Client: The target is an SCP domain-containing protein from Cylicocyclus nassatus: MLLLLMITVFLHTEEAATATCKLDATVVEAVTKSHNELRANVAKRNLSTAIFGDIPGSKTLFKLRYDCANEGLALATIGNKCKHSSIYMDKVGRGENFITYRLAKKPSLSKQKDLFAFAVEDWTDTVEEPLSSDVVYTDTSMEPFANMIYNKTLNFGCSFLFCNETSKVALACVYDNRPKEGEPLYWADSKNNAGCQKPGPCKKVIKGTDVNCDTTYGLCDQDPATTTTTTPQAADTTVSTDDTDE

My starting design is a nanobody: QVQLVESGGGLVQAGGSLRLSCAASGRTFPPKIMAWFRQAPGKEREFVAAVQIRGVAIYADSVKGRFTISRDNAKNTVFLQMNSLKPEDTAVYYCAASDSARYYDDVGDFDYWGQGTQVTVSS

This is the structural model for those sequences.
């Protein structure tokens, strides 16, 4: 049973790496922006929690890329009644964030964007205690935050399910990697407040590729022209007018 | 003891604007989530808008695009800017706050409540 599930997930993950996204391209853009703005704030030492001070910065944190295969896995982790029940993600070394909200009717595109922004914020607020200066992951209650900012994660995908019978919406995101308890979440630099400024630090993390620093975000990035990306199904880089609502 | 005090309600003509504020006293740390609800005569209290501590907001569909929620964490204050007001916006508006809410649209999700402020929109 478990071996067959792992083989099935692995085979579908390989095929789904070329799959199309089902989430609307403007929602994909919004949730990707929310994640990368969070990572930029971490890298620049510009994130504070409600209860305590700043989280350490980093020169080597990468931008996340959206991945339709991870979107498919995110949908698979949501039960038909919006219940979280995915144990197999940790067996394959993937991170997973899950949340539900009450919702009386199927969400519009505008509502979907709002819900994902709200979810990223709620997952960020799982940090309720100070991180050590070397950001060692010891408190698993902050796992949702850790999943979003883990330095070894480069790709992610998200999905939602509206459950009319229970008047809920469930949101989930799946990440290529999973933080390990007792290890650093990222390479901290507690005096850095700009993130990366040059490609050099980034190239020591990912070698032999066109790796650059996006100085606007303070995040390392792989040039899309040098990497295969899994783009949203819409594949439309033009932003819909729905984004004007913020 | 935490107290929420609303202000800024009143009478306004349709198409007009009002700005509500709500100050939280009796604590120094900002609440994780602050929200506005409203209750029209003979109706149940309904969700209007919520804002999380770093400014991420969500709105009821009926007010999206017309109302803006914001907060000033240094003053533990939440605001509701209401534009393009309609007679159906007439209600008592309630401020709410919570340190633990995972849901934003139900009265049971909020630990602290204000006394309410009347908003009346005349045609």
């Amino acid at each position: 049973m478990l071996l067959l599930l792992m083989i099935t997930v692995f085979l579908h993950t390989e095929e789904a790496a070329t799959a199309t996204c089902k989430l609307d391209a403007t929602v994909v853009e919004a949730v990707t922006k929310s994640h990368n703005e969070l990572r930029a704030n971490v890298a620049k030492r510009n994130l504070s929690t409600a209860i305590f001070g700043d989280i350490p910065g980093s020169k080597t944190l990468f931008k996340l890329r959206y991945d339709c295969a991870n979107e498919g896995l995110a949908l698979a982790t949501i039960g038909n009644k919006c219940k979280h029940s995915s144990i197999y993600m940790d067996k394959v070394g993937r991170g997973e964030n899950f949340i539900t909200y009450r919702l009386a009717k199927k969400p519009s595109l505008s509502k979907q964007k709002d819900l994902f922004a709200f979810a990223v914020e709620d997952w960020t607020d799982t940090v309720e205690e100070p991180l050590s200066s070397d950001v060692v992951y010891t408190d698993t209650s902050m796992e949702p935050f850790a999943n979003m900012i883990y330095n070894k994660t480069l790709n992610f995908g998200c999905s939602f399910l509206f459950c009319n019978e229970t008047s809920k919406v469930a949101l989930a995101c799946v990440y290529d990697n999973r933080p390990k308890e007792g290890e650093p979440l990222y390479w901290a630099d507690s005096k850095n407040n700009a993130g990366c400024q040059k490609p050099g630090p980034c190239k020591k993390v990912i070698k032999g590729t066109d790796v650059n620093c996006d100085t606007t975000y303070g995040l390392c990035d792989q040039d899309p022209a040098t990497t295969t990306t899994t783009t949203p199904q819409a594949a439309d880089t033009t932003v819909s007018t729905d984004d004007t609502d913020e | 003891q935490v107290q929420l005090v609303e202000s800024g309600g009143g009478l306004v003509q349709a198409g007009g604007s009002l700005r509500l504020s709500c100050a939280a006293s009796g604590r120094t740390f900002p609440p994780k989530i602050m929200a506005w609800f409203r209750q029209a005569p003979g109706k149940e209290r309904e969700f209007v808008a919520a804002v999380q501590i770093r400014g991420v907001a969500i709105y009821a569909d009926s007010v999206k695009g017309r109302f803006t929620i914001s907060r000033d964490n240094a003053k533990n204050t939440v605001f509701l800017q209401m534009n393009s007001l309609k007679p159906e916006d007439t209600a008592v508006y309630y401020c709410a706050a919570s340190d633990s809410a995972r849901y934003y649209d139900d009265v049971g999700d909020f630990d602290y409540w204000g006394q309410g402020t009347q908003v009346t929109v005349s045609s």

How does it sit?

Consultant: All structures and outcomes here are computed, not measured. Numbering runs sequentially along each chain, without an antibody scheme.

CDR2 lies against a target helix, with the binder's Q52, V56 and I58 around target F118 and its R54 reaching the acidic E121 and D125. CDR3 meets a target strand at T100, Y101 and R102. Framework residues D61 and K64 add salt bridges.

Client: What does Q52L/Y104F do in the first round?

Consultant: The binder's Q52 packs against target F118 and E121 and hydrogen-bonds to D122 and the F118 backbone. Its Y104 rests on target Y101, L115 and F118. The variant is predicted to bind worse. Both replacements keep the packing, but leucine cannot make glutamine's hydrogen bonds, which may explain the decline.

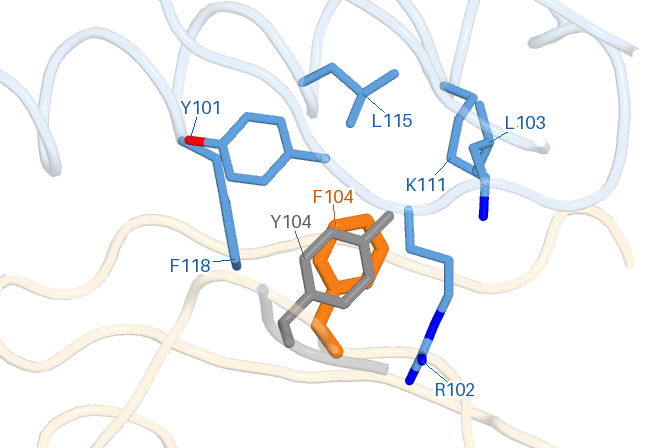
Binder edit Y104F near target Y101, L115 and F118, with the old side chain gray, the new one orange and target residues blue. These views use one predicted model apiece and draw its polar contacts as dashes; the text counts only contacts that most of the models share.

Client: And R54P/D106T?

Consultant: The binder's R54 forms salt bridges with target E121 and D125, touches L47 and hydrogen-bonds to the S48 backbone. Its D106 pairs with target R102. This is predicted to bind far more weakly, and no reliable pose emerges. Both edits remove a complementary charge, and proline may also distort CDR2.

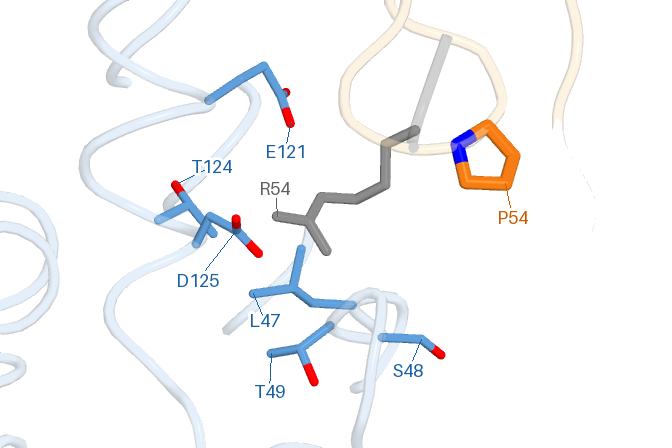
Binder edit R54P near target L47, S48, E121 and D125.

Client: What about Q52L alone?

Consultant: It replaces the glutamine bonded to target D122 and the F118 backbone, and it scores below the starting design. Leucine still lies against F118 and E121, so the missing hydrogen bonds are the likely cost in this setting.

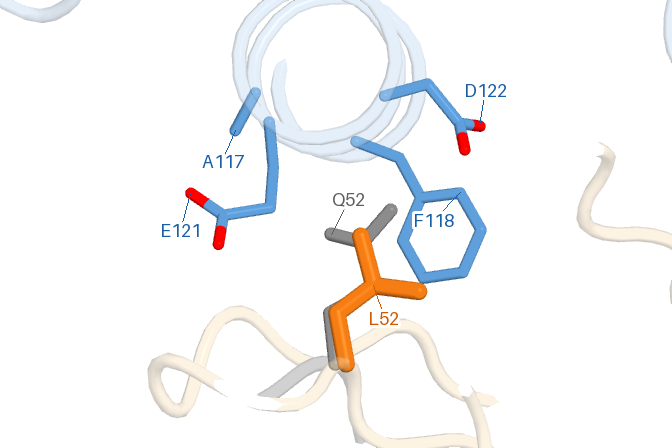
Binder edit Q52L near target F118, E121 and D122.

Client: How does V56T fare?

Consultant: The binder's V56 sits against target A117, F118 and E121. The edit is predicted to bind far more tightly and carries forward. Threonine keeps that packing and hydrogen-bonds to E121 through both side chain and backbone. The backbones of binder I53 and R54 now bond to E121 too, and that of Y59 to D114, although R54 loses its E121 salt bridge. A hydroxyl on a valine-sized side chain seems to settle the loop around the glutamate.

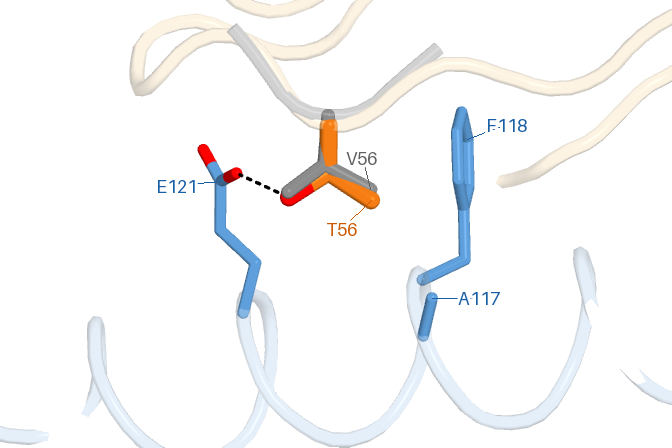
Binder edit V56T near target A117, F118 and E121.

Client: With that in place, what about A50L/D109W?

Consultant: The binder's A50 only grazes target F118, while its D109 has a salt bridge to target R102. The pair is predicted to be harmful. L50 reaches F118 and W109 lies against R102, but the salt bridge goes. Binder T56 also loses F118, and I58 loses K111 and L115. Crowding or the lost charge could be responsible.

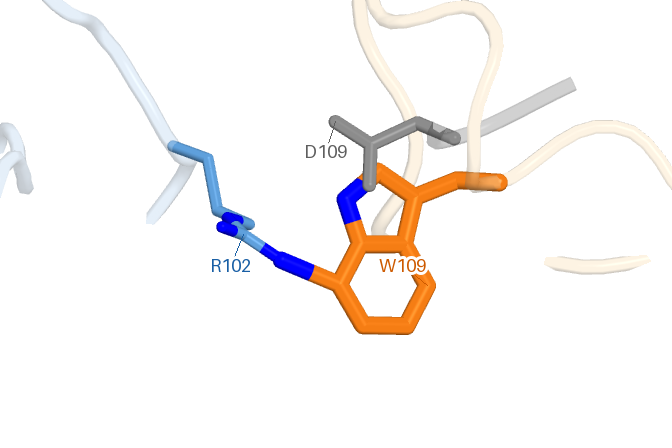
Binder edit D109W near target R102.

Client: And Q52H/I58L/Y103M?

Consultant: The binder's Q52 bonds to target F118 and D122, its I58 nestles among K111, D114, L115 and F118, and its Y103 touches Y101. This scores below the best design so far. H52 bonds to D125 instead, L58 keeps only D114 and F118, and M103 touches Y101 and R102. The binder's 53 and 54 backbones release E121, suggesting a disturbed CDR2, though no single edit can be blamed.

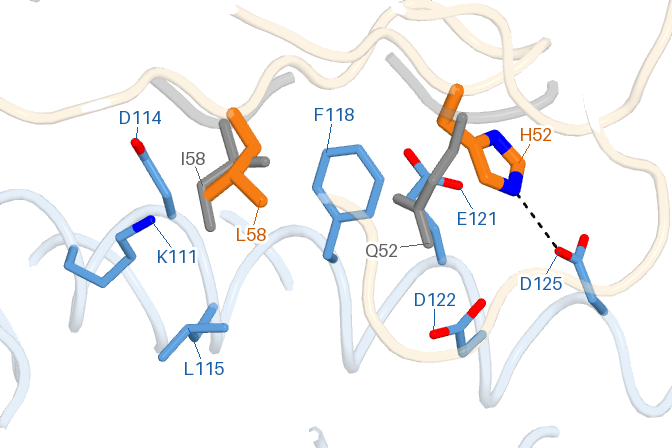
Binder edits I58L and Q52H near target D114, L115, F118, D122 and D125.

Client: What happens with G55A/Y103S?

Consultant: The binder's G55 is at the fringe of target E121, and its Y103 leans on Y101. The variant is predicted to bind worse. A55 adds no real contact, and S103 touches target R102 instead of Y101. Losing the ring may matter, or the turn may need glycine's flexibility.

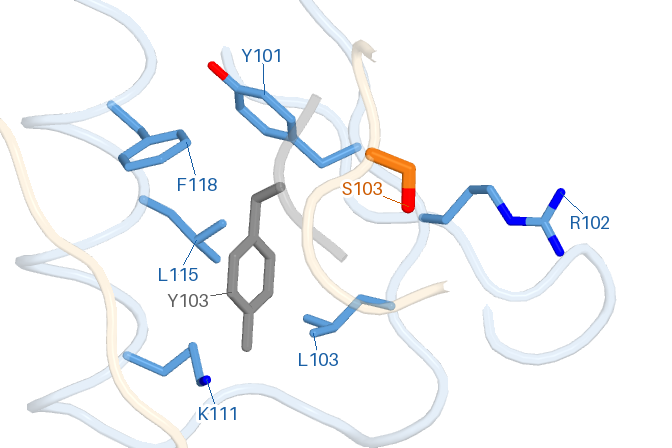
Binder edit Y103S near target Y101 and R102.

Client: How about I53L/A101T/Y104F?

Consultant: The binder's I53 bonds to target E121 through its backbone, and its A101 hardly reaches Y101 and D122. Its Y104, in the current pose, just brushes target R102. The combination is predicted to bind better and becomes the best design so far.

L53 keeps the backbone bond, T101 hydrogen-bonds to D122, and F104 settles against Y101, L115 and F118. The binder's R102 also packs against Y101 and pairs backbones with the target's R102, while binder Y103 leaves Y101. CDR3 appears better seated, but the credit cannot be divided.

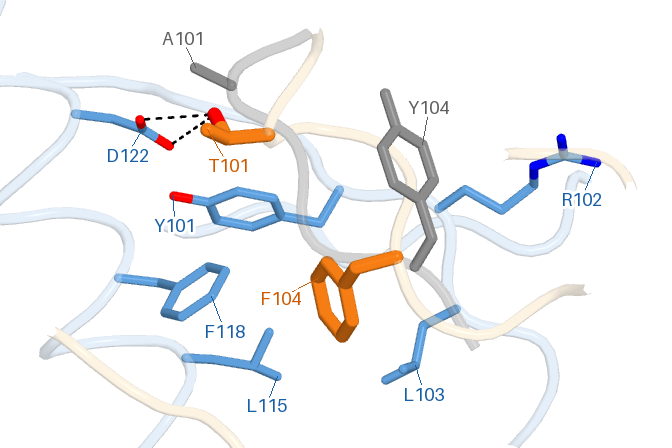
Binder edits Y104F and A101T near target Y101, L115, F118 and D122.

Client: What does Q52L do on this background?

Consultant: Binder Q52 still bonds to target D122 and the F118 backbone. This time the edit is predicted to be harmless, scoring about the same, and it is not kept. Leucine again retains only the packing. Perhaps binder T101, which now also bonds to D122, makes glutamine less necessary.

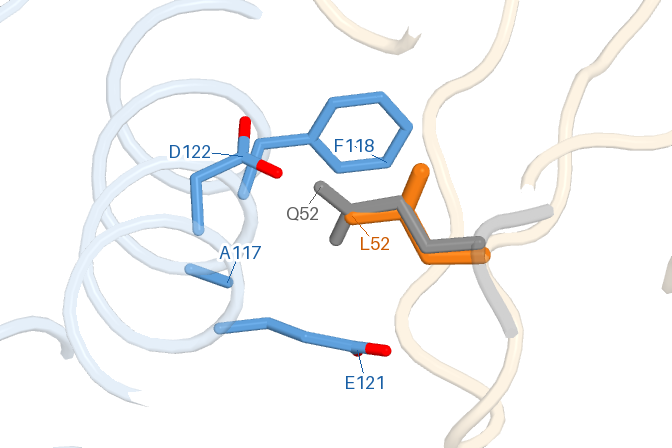
Binder edit Q52L near target F118, E121 and D122.

Client: And Q52L/R54L/I58L?

Consultant: Besides the bonds of binder Q52, this involves R54, which holds target D125 and the S48 backbone, and I58, which spans K111, D114, L115 and F118. It is predicted to bind more weakly. L52 keeps its packing. L54 touches T49 and retains its backbone bond to E121, but loses S48 and D125, the latter pairing with binder K32 instead. L58 loses K111 and L115. Since Q52L alone is neutral here, the other edits are likelier causes.

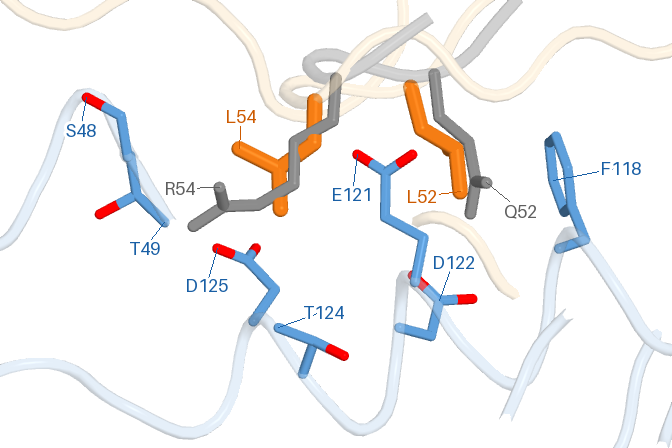
Binder edits R54L and Q52L near target T49, F118, E121, D122 and D125.

Client: What about R54N/A57L/R102Q?

Consultant: The binder's R54 pairs with target D125, and its A57 skims D114 and F118. Its R102 lies along target I99 and Y101, backbone-bonded to the strand. The variant scores far below the best design so far, with no dependable pose to inspect. Removing both arginines could weaken both loops' hold, and leucine may fit poorly at 57.

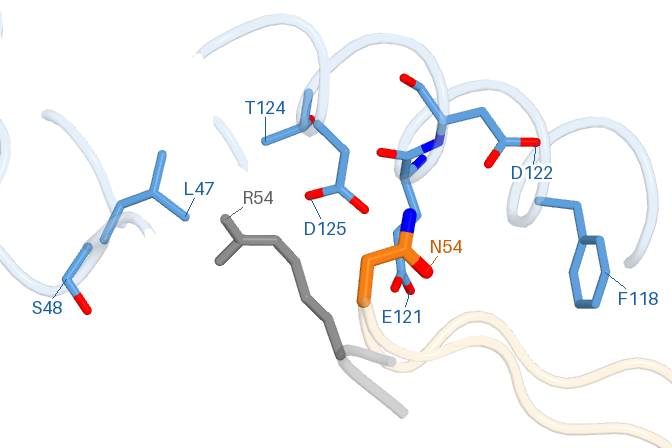
Binder edit R54N, laid onto the earlier design's pose, near target S48, E121 and D125.

Client: How does I58L/R102Y do?

Consultant: Binder I58 contacts target K111, D114, L115 and F118, and binder R102 covers I99 and Y101. The pair is predicted to bind far worse. L58 loses L115, and neighbouring Y59 loses its backbone bond to D114. Y102 keeps the backbone pairing but not the packing. Shape probably matters, since leucine branches differently from isoleucine and tyrosine is stiffer than arginine.

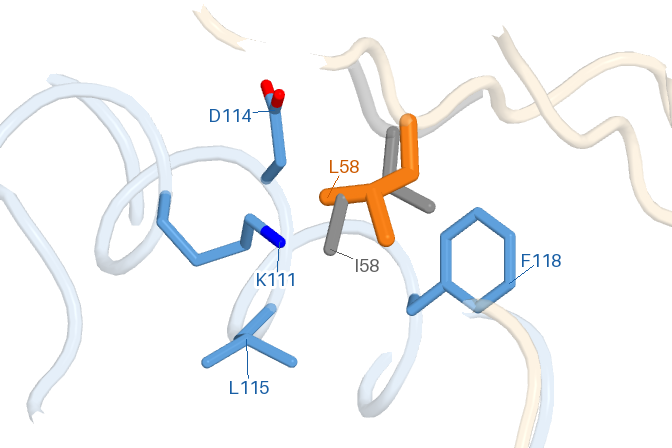
Binder edit I58L near target K111, D114, L115 and F118.

Client: And I58Q/F104L?

Consultant: The binder's I58 and F104 both touch target L115 and F118, with I58 also on K111 and D114, and F104 on Y101. This is predicted to be very harmful. Q58 hydrogen-bonds to K111 but leaves L115, and L104 finds no lasting contact. The binder's I33 also loses F118, and its T101 loses D122. Uncovering the hydrophobic patch probably loosens the surrounding interface.

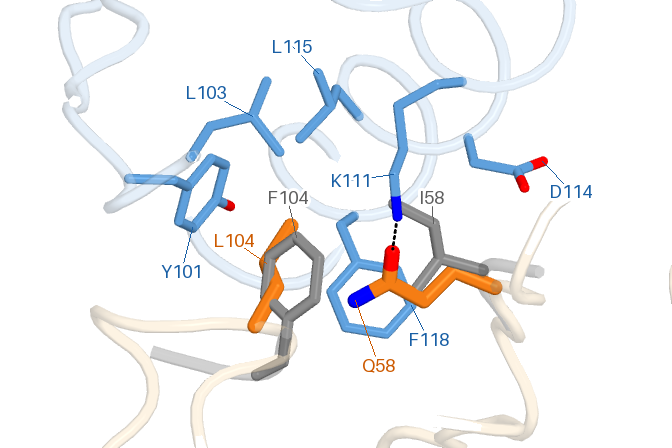
Binder edits I58Q and F104L near target Y101, K111, L115 and F118.

Client: What about D105E/D106E?

Consultant: Both binder aspartates now make only glancing contact, D105 with target R102, L103 and A104, and D106 with R102. The pair is predicted to bind more tightly and is kept. E105 packs against L103 and forms a salt bridge with K111, while E106 stays peripheral. The longer reach at 105 is a plausible reason, though neither edit appears alone.

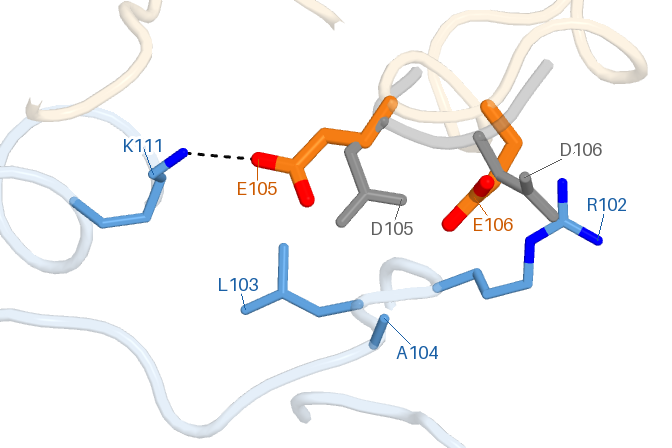
Binder edits D105E and D106E near target R102, L103, A104 and K111.

Client: Which design is best overall?

Consultant: The one carrying I53L/V56T/A101T/Y104F/D105E/D106E, predicted to bind far better than the start, with a confidently modelled interface: QVQLVESGGGLVQAGGSLRLSCAASGRTFPPKIMAWFRQAPGKEREFVAAVQLRGTAIYADSVKGRFTISRDNAKNTVFLQMNSLKPEDTAVYYCAASDSTRYFEEVGDFDYWGQGTQVTVSS

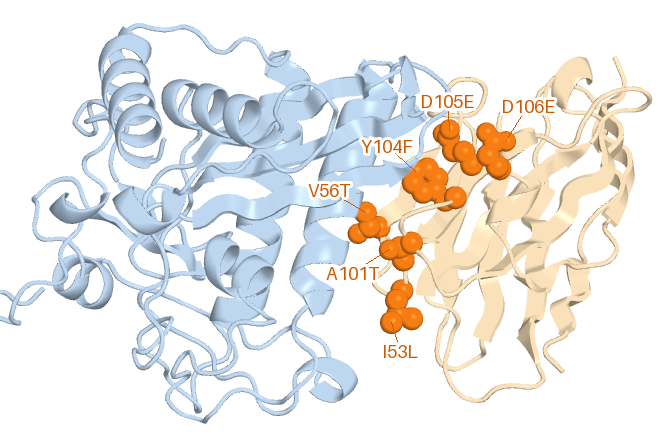
The final complex, with the target pale blue, the binder pale orange and the side chains that differ from the start as orange spheres.

Client: So what does this target want from a binder?

Consultant: The predictions favor hydrophobic cover over target Y101, L115 and F118, ringed by polar partners. In the binder, that means isoleucine at 58 and an aromatic ring at 104, preferably phenylalanine. The clearest single lesson is threonine at 56, bonding to target E121.

Evidence from combined edits also favors binder R54 facing D125, T101 facing D122, R102 along the strand, E105 reaching K111 and D109 paired with the target's R102. Binder Q52 is the safer choice, although leucine is tolerated in the later background.

The predictions argue against replacing binder I58 or either arginine, shrinking the rings at 103 and 104, or adding bulk at 50 and 109, with the caution that those edits always come with others.